Side-chain substitutions in a minibinder against a LysR family regulator

The target is a LysR family transcriptional regulator from Enterobacteriaceae.

Target sequence: MIRTGRIEDSTTLVARPLARYRWMVLASPAWLAAHGRPQGIDDLHQHRAVGYLNHRTGRTIDWLFSLNDGDSAIRMQETLVVDDTDAYIQAGVQGLGLIRVASYLAQPYLQSGALVACLEQAASDLPLSLVYPQNRYLPPAVRAFYDWSRRVLQPPLSEA

Starting binder sequence: MSPDVRELRRIYRALSDIFSDREIFRLFYSVLKIAANLMGVDPDLARRLERAFEEYESDGGDWDERMRKLISVMEEVERELERRRRRRR

Computed backbone of the complex, before any changes:
């Protein structure tokens, strides 16, 4: 399985790193011109975001930041709520609020200038990992997939 | 070491003893989509990969054709990624 973030280590699971990525806060240039750029995590209480719906809870996802001083969870004021990642990113591109996504989703929009990164100092750096049951041998098929995945993700995702 | 253009098919066959086809192609798709976004491949090719995967996941009638089309696009993406790595300065 390919999994992201902090992996609760059970006594039966092993995680092997494939690459690392960051969770980024983004906004369109027009949004920032109209509403200001947040300067720190505490400023987020005064800003609005596009909400991302968690279908299991029926609530939008709070923004969790992991800092050296501990975790901060921010309940954003929301302009609209979506339940689809493509719609979520496009709402940000259309200037409907701040969004928060993984760096590999953000990269094309950062390159084009459709989105601008905010609060870069608060971005969490998380591994993308292959997770499988613990044993002495990695099954040859899983080894082949792991090796292929590492080659395909080089070089930008090999940077820690 | 040159990548083998049939490497995906060999890996797929090896994984099919362990995982369903749907799980295998979702794993392949996830890796290739991430790599394509980070390396900045041709947007048309990236859209073709996404469309081929969506068609594969639909309950269309010709499973073998959808699978072959998906594998073909995945191999095309892999070749483009290899070309871009060779041109980096």
């Amino acid at each position: 399985m390919i999994r992201t973030g902090r992996i609760e280590d059970s006594t039966t699971l092993v995680a092997r790193p494939l690459a690392r990525y960051r969770w980024m806060v983004l906004a369109s240039p027009a949004w920032l011109a109209a509403h200001g750029r947040p300067q720190g995590i505490d400023d987020l209480h005064q800003h609005r975001a596009v909400g991302y719906l968690n279908h299991r809870t029926g609530r939008t996802i709070d923004w969790l930041f992991s800092l050296n001083d501990g975790d901060s969870a921010i309940r954003m004021q929301e302009t609209l709520v979506v339940d689809d990642t493509d719609a979520y990113i496009q709402a940000g591109v259309q200037g409907l609020g701040l969004i928060r996504v993984a760096s590999y989703l953000a990269q094309p929009y950062l390159q084009s200038g459709a989105l601008v990164a905010c609060l870069e100092q608060a971005a969490s750096d998380l591994p993308l990992s292959l997770v499988y049951p613990q044993n002495r041998y990695l099954p040859p098929a899983v080894r082949a997939f792991y090796d292929w995945s590492r080659r395909v993700l080089q070089p930008p995702l090999s940077e820690a | 070491m040159s990548p083998d253009v049939r490497e995906l098919r060999r890996i797929y066959r090896a994984l099919s003893d362990i995982f369903s086809d749907r799980e295998i192609f979702r794993l392949f798709y996830s890796v290739l989509k991430i790599a394509a976004n980070l390396m900045g491949v041709d947007p048309d090719l990236a859209r073709r990969l996404e469309r081929a995967f969506e068609e594969y996941e639909s309950d269309g009638g010709d499973w073998d054709e959808r699978m072959r089309k998906l594998i073909s696009v995945m191999e095309e993406v892999e070749r483009e990624l290899e070309r871009r790595r060779r041109r980096r300065r």

All structures and effects on binding described here are computed estimates, plausible perhaps, but not measured.

The first variant puts L8F+Y12A into the starting design, where L8 rests against the target's W148 and Y12 has no stable partner. It is predicted to perform on par with the start, which remains the running best. F8 only grazes W148, so the larger ring seems to add little.

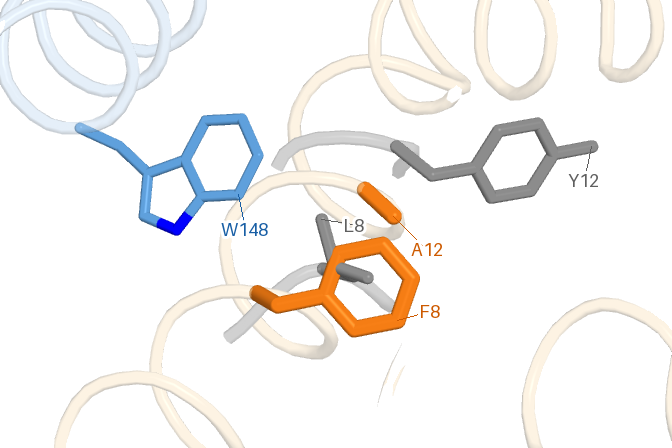
L8F+Y12A beside target W148, with old side chains in gray, new ones in orange and target residues in blue. Here and below, any dashes link polar atoms that lie close in one sampled model; the description keeps to bonds found in a majority of the models.

S30T+N37H+R85K replaces a serine that brushes target I2, an asparagine near target Y104, and an arginine hydrogen-bonded to the target backbone at V152 and Q154. Predicted binding hardly moves. T30 now packs against I2, H37 against target Y104 and L105, and K85 bonds to the backbone of target R151. Binder E78 loses its hydrogen bond to target W148, perhaps offsetting these gains.

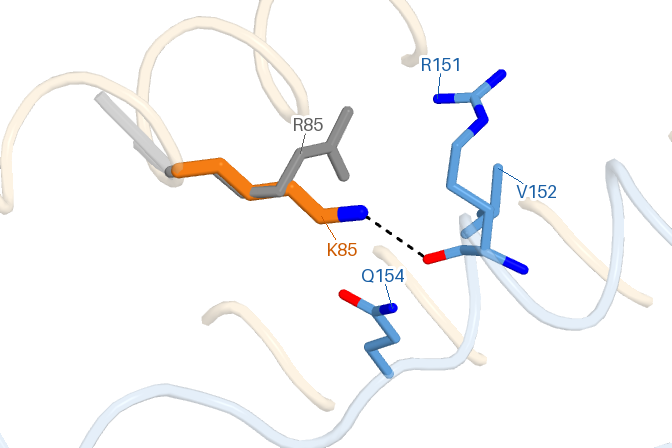
R85K with target R151, V152 and Q154.

E7M+L32Y+R85A changes the residues that form a salt bridge to target R151, a contact with target W148 and those backbone bonds, respectively. Their computed effect is to reduce binding. No reliable pose emerges, so the lost polar groups and the bulkier tyrosine are both suspects.

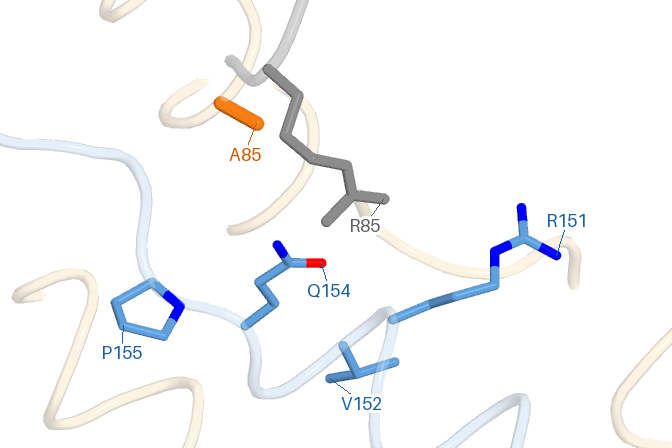
R85A with target R151, V152, Q154 and P155.

Next is A14S+L27K+R85Y. On the target, A14 touches A141, L27 touches I2 and F145, and R85 holds the backbone. This variant is predicted to perform worse than the running best. Its placement is uncertain, but a charged lysine would plausibly suit those nonpolar partners poorly.

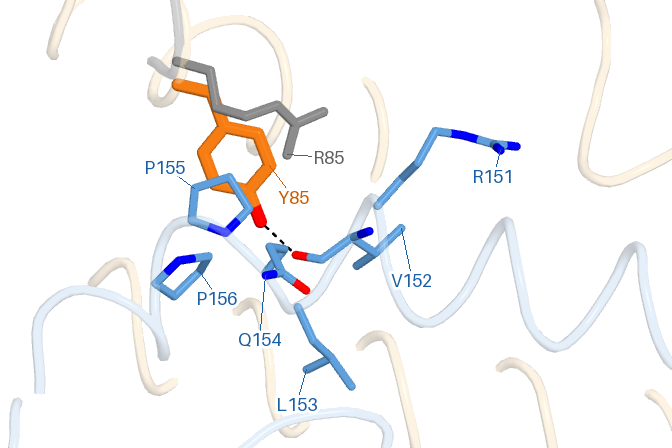
R85Y beside the target stretch from R151 to P156.

E7D+V31Q+L32Y shortens the salt-bridging glutamate and replaces two neighbours of target W148, of which V31 also meets target S149, V152 and L153. The substitutions push predicted binding sharply downward. There is no dependable complex to inspect, though burying a polar glutamine in a largely hydrophobic patch could be costly.

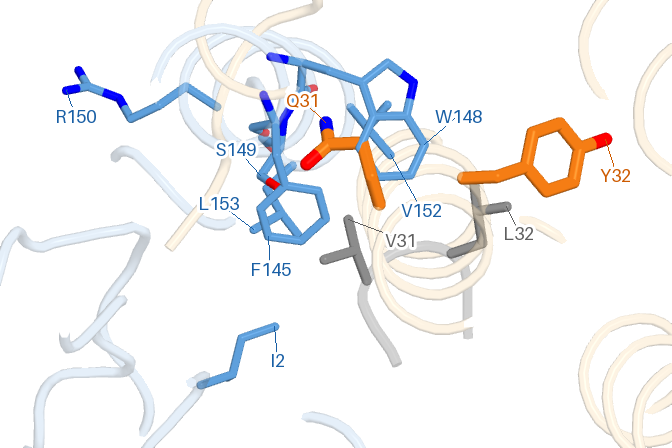
V31Q+L32Y overlaid on the earlier pose, near target F145, W148, V152 and L153.

L27P+L32Q removes one leucine from target I2 and F145 and another from target W148. The expected result is a large loss of binding. The binder cannot be placed with confidence; proline may disrupt its second helix, while glutamine gives up hydrophobic surface.

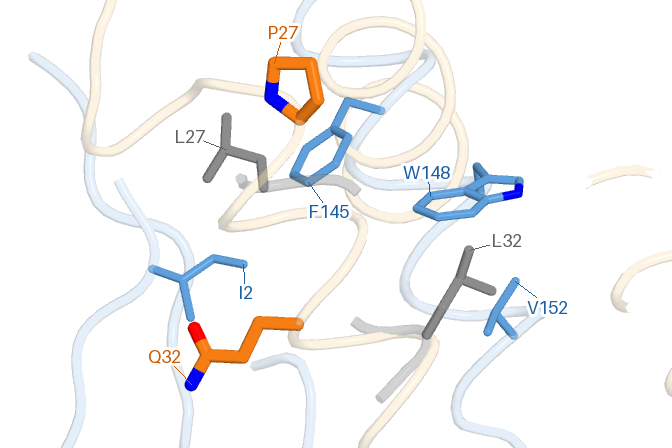
L27P+L32Q overlaid on the earlier pose, with target I2, F145, W148 and V152.

In F19Y+L27M+N37H, the outgoing F19 skims target V142, L27 sits on target I2 and F145, and N37 just reaches target Y104. The variant is predicted to outperform the running best and takes its place. Y19 meets target M1, M27 keeps the leucine's partners, and H37 lies against target Y104 and L105. Broader packing may explain the gain, although no substitution is isolated and N37H has already appeared in a neutral variant.

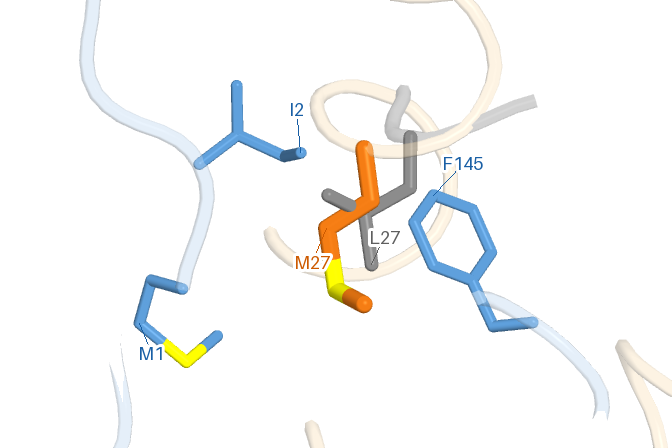
L27M with target M1, I2 and F145.

On this new background, L15Y+V31Y+R85D alters L15, which covers target A141, V142 and F145, and V31, nestled among target F145, W148, S149 and L153. R85 by now sits near the similarly charged target R151. Modelled binding falls steeply. No trustworthy pose results, but two tyrosines may be too large for these close-fitting sites.

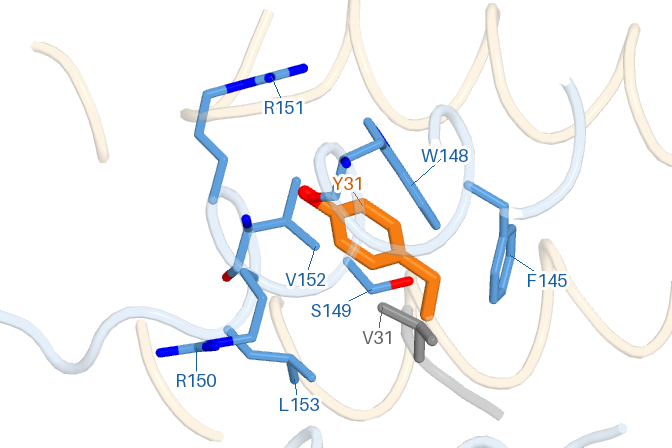
V31Y overlaid on the earlier pose, among target F145, W148, S149 and L153.

M27Y+A35I+E78M changes the methionine on target I2 and F145, the alanine on target V152, and the glutamate bonded to target W148. The predicted effect is much weaker binding. With the pose unresolved, crowding by the larger residues and loss of the hydrogen-bond acceptor are only possible causes.

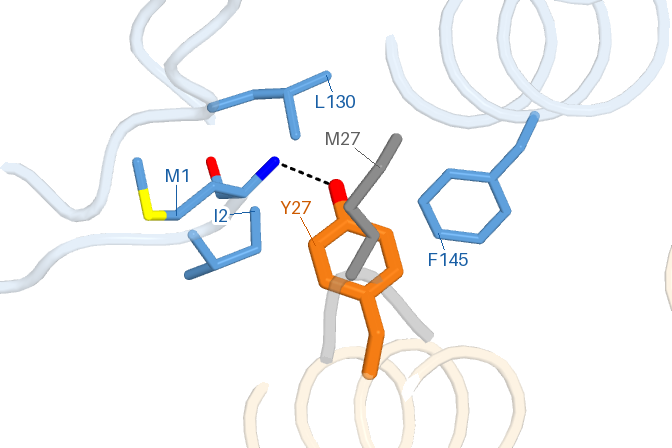
M27Y with target M1, I2, L130 and F145.

E7K+R85Y replaces two neighbours of target R151, one of opposite charge and one of like charge. In the prediction, the variant performs about as well as the running best. K7 puts a positive charge beside R151, while Y85 removes one and lightly touches target Q154. The effects may cancel, or the salt bridge may matter little.

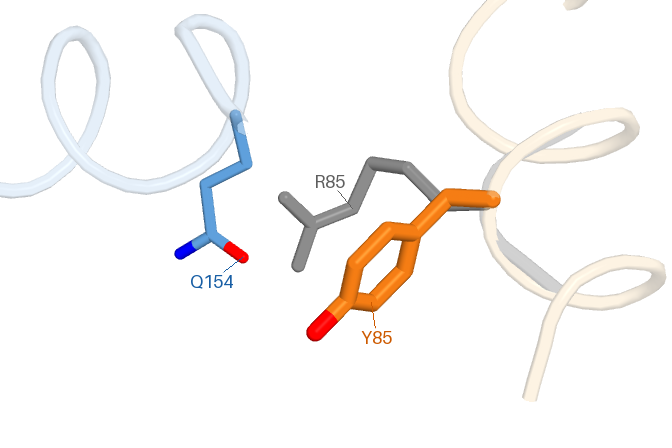
R85Y with target Q154.

E7A+I34Y+R88Y involves the same salt bridge, an isoleucine set among target Y104, L128 and L153, and an arginine grazing target P156. It pushes computed binding downward. A7 loses contact, Y88 rests on P156, and Y34 trades L153 for target T4 as the binder shifts. The shift suggests that tyrosine fits this site less easily than isoleucine.

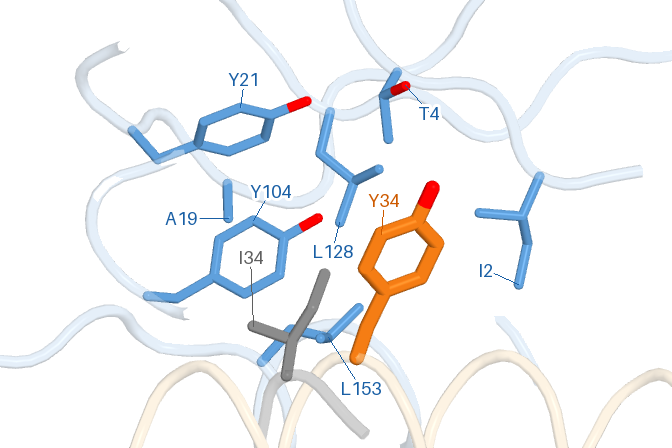
I34Y among target T4, Y21, Y104, L128 and L153.

Before A35L+L38Y+E54H, A35 touches target V152, L38 touches target Y104, and E54 has no regular partner. The substitutions greatly reduce predicted binding. L35 adds target L153, and Y38 leaves Y104 for target L157 and A160, but binder L32 and E78 both lose target W148. The added bulk may lift the binder away from that tryptophan.

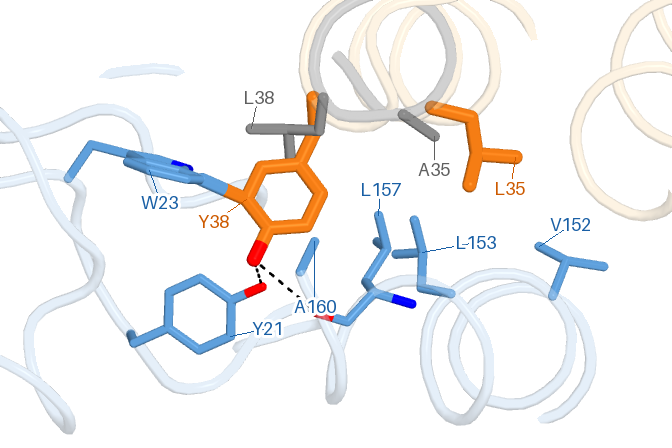
A35L+L38Y with target V152, L153, L157 and A160.

L32I+L38F exchanges the leucines on target W148 and Y104 for other hydrophobic residues. This variant is expected to perform worse than the running best. Both positions keep their partners, yet binder V31 loses target F145, and binder E78 its bond to W148. Shape therefore seems to matter as well as hydrophobicity.

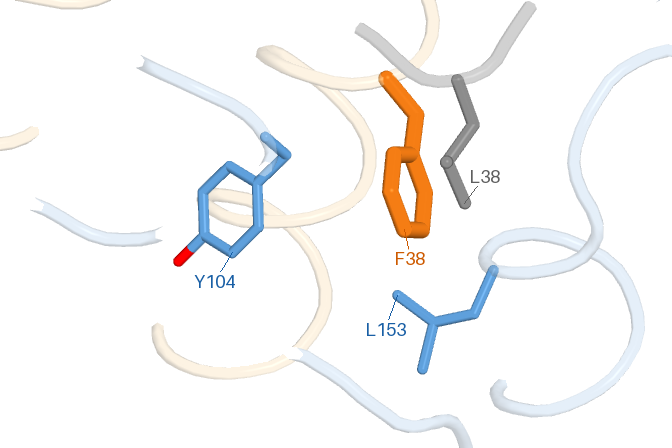
L38F with target Y104 and L153.

L32E+H37F+R85E replaces the leucine on target W148, the histidine on target Y104 and L105, and the arginine near target R151. Predicted binding drops a long way. No credible pose is found, but a carboxylate against the tryptophan ring is a likely liability.

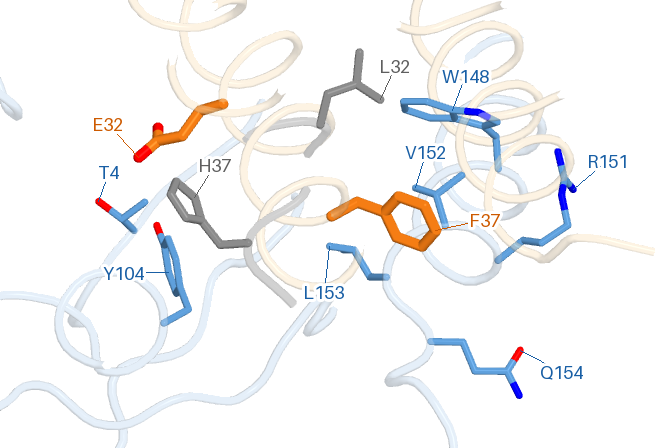
L32E+H37F overlaid on the earlier pose, near target Y104, W148 and V152.

D4Y+E54R changes two acidic residues, neither in consistent contact with the target. Its effect is to boost modelled binding, and the variant becomes the running best. Y4 still lacks a steady contact, whereas R54 hydrogen-bonds to target Y52 and leans on target H55. Binder I34 also gains target Y21. The long arginine reaching a target loop is an attractive explanation, though it is not tested alone.

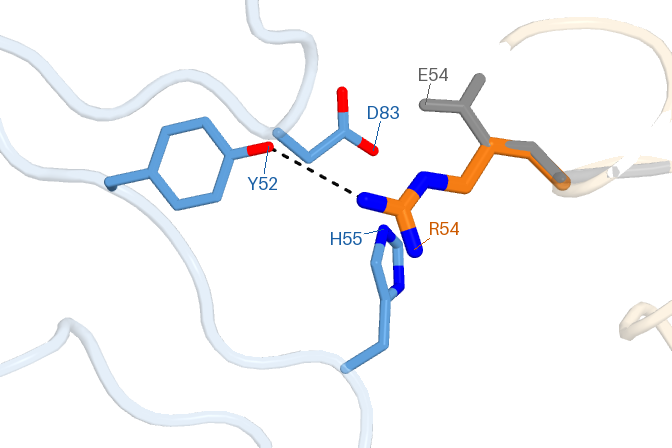
E54R with target Y52, H55 and D83.

R85K+R89Q acts on R85, now only brushing target V152, and the unengaged terminal R89. The variant is predicted to match the running best and is not kept. K85 bonds to the backbone of target R151 and Q89 stays free, which suggests that this bond adds little.

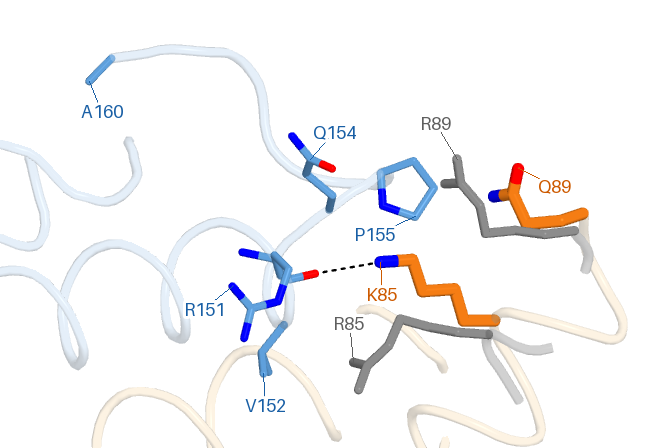
R85K+R89Q with target R151, V152, Q154, P155 and A160.

Ahead of L8F+R26H+S30T, L8 skims target W148, R26 has no lasting contact, and S30 lies on target I2. The substitutions push predicted binding upward and are carried forward. F8 has no steady partner, H26 grazes I2, and T30 stays against it. Elsewhere, binder Y19 gains packing and a backbone hydrogen bond with target M1, and binder V31 regains target V152. The benefit may thus be indirect. L8F and S30T each appeared in neutral variants, but on a different background, so R26H cannot take sole credit.

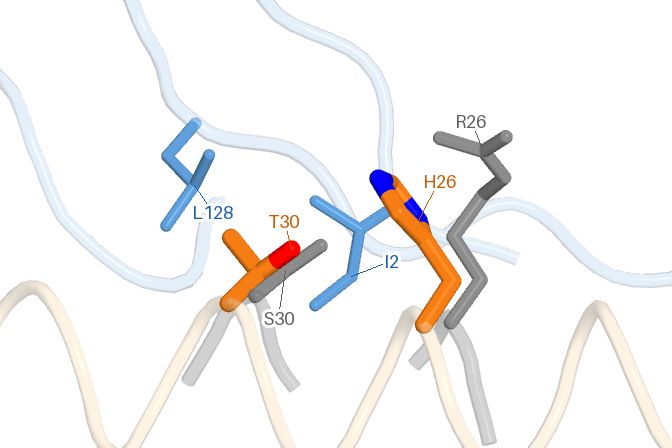
R26H+S30T with target I2 and L128.

A14V+H37D+E78D alters the alanine on target A141, the histidine on target Y104 and L105, and the glutamate that is again bonded to target W148. The result is reduced predicted binding. V14 and D37 retain their partners, while D78 loses contact. Aspartate may be too short at position 78 and too charged for the nonpolar neighbours of position 37.

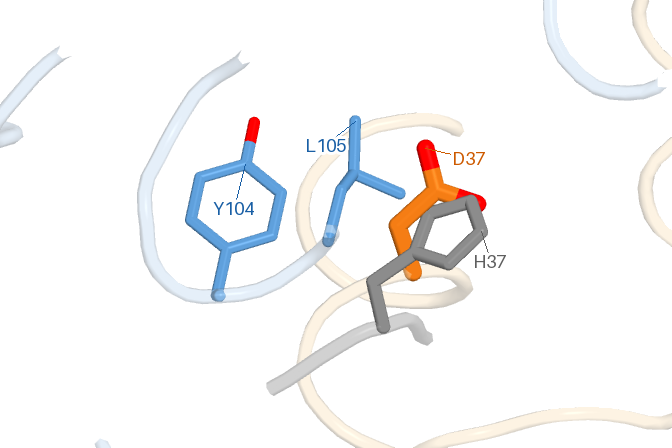
H37D with target Y104 and L105.

The best design overall carries D4Y+L8F+F19Y+R26H+L27M+S30T+N37H+E54R. It is predicted to bind far better than the start, with a confidently modelled interface.

Final binder sequence: MSPYVREFRRIYRALSDIYSDREIFHMFYTVLKIAAHLMGVDPDLARRLERAFREYESDGGDWDERMRKLISVMEEVERELERRRRRRR

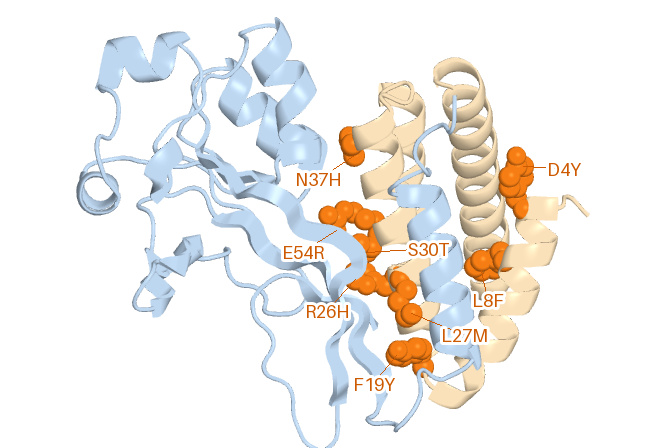
The final complex, with the target in pale blue, the binder in pale orange and side chains that differ from the start as orange spheres.

The predictions favor a closely fitted hydrophobic face against the target helix bearing A141, F145, W148, V152 and L153. Binder I11, A14, L15, M27, F28, V31, L32 and A35 supply it, with small residues at 14 and 35, a compact one at 31, and leucine or methionine at 27. Around target Y104, they favor aliphatic I34 and L38 and accommodate the ring of H37. Binder Y19 and T30 extend the interface to target M1 and I2, with the tyrosine offering both packing and hydrogen bonding.

At the polar rim, binder E78 has the length to reach target W148, and binder R47 pairs with target D86. The loop contacts of binder R54 do not persist in the final model, so its role is uncertain, and positions 7 and 85 tolerate some change. The main things to avoid, judging from variants with several substitutions each, are charged or strongly polar residues in the hydrophobic face, proline in the second helix, and extra bulk at binder positions 15, 27, 31, 32, 34, 35 and 38.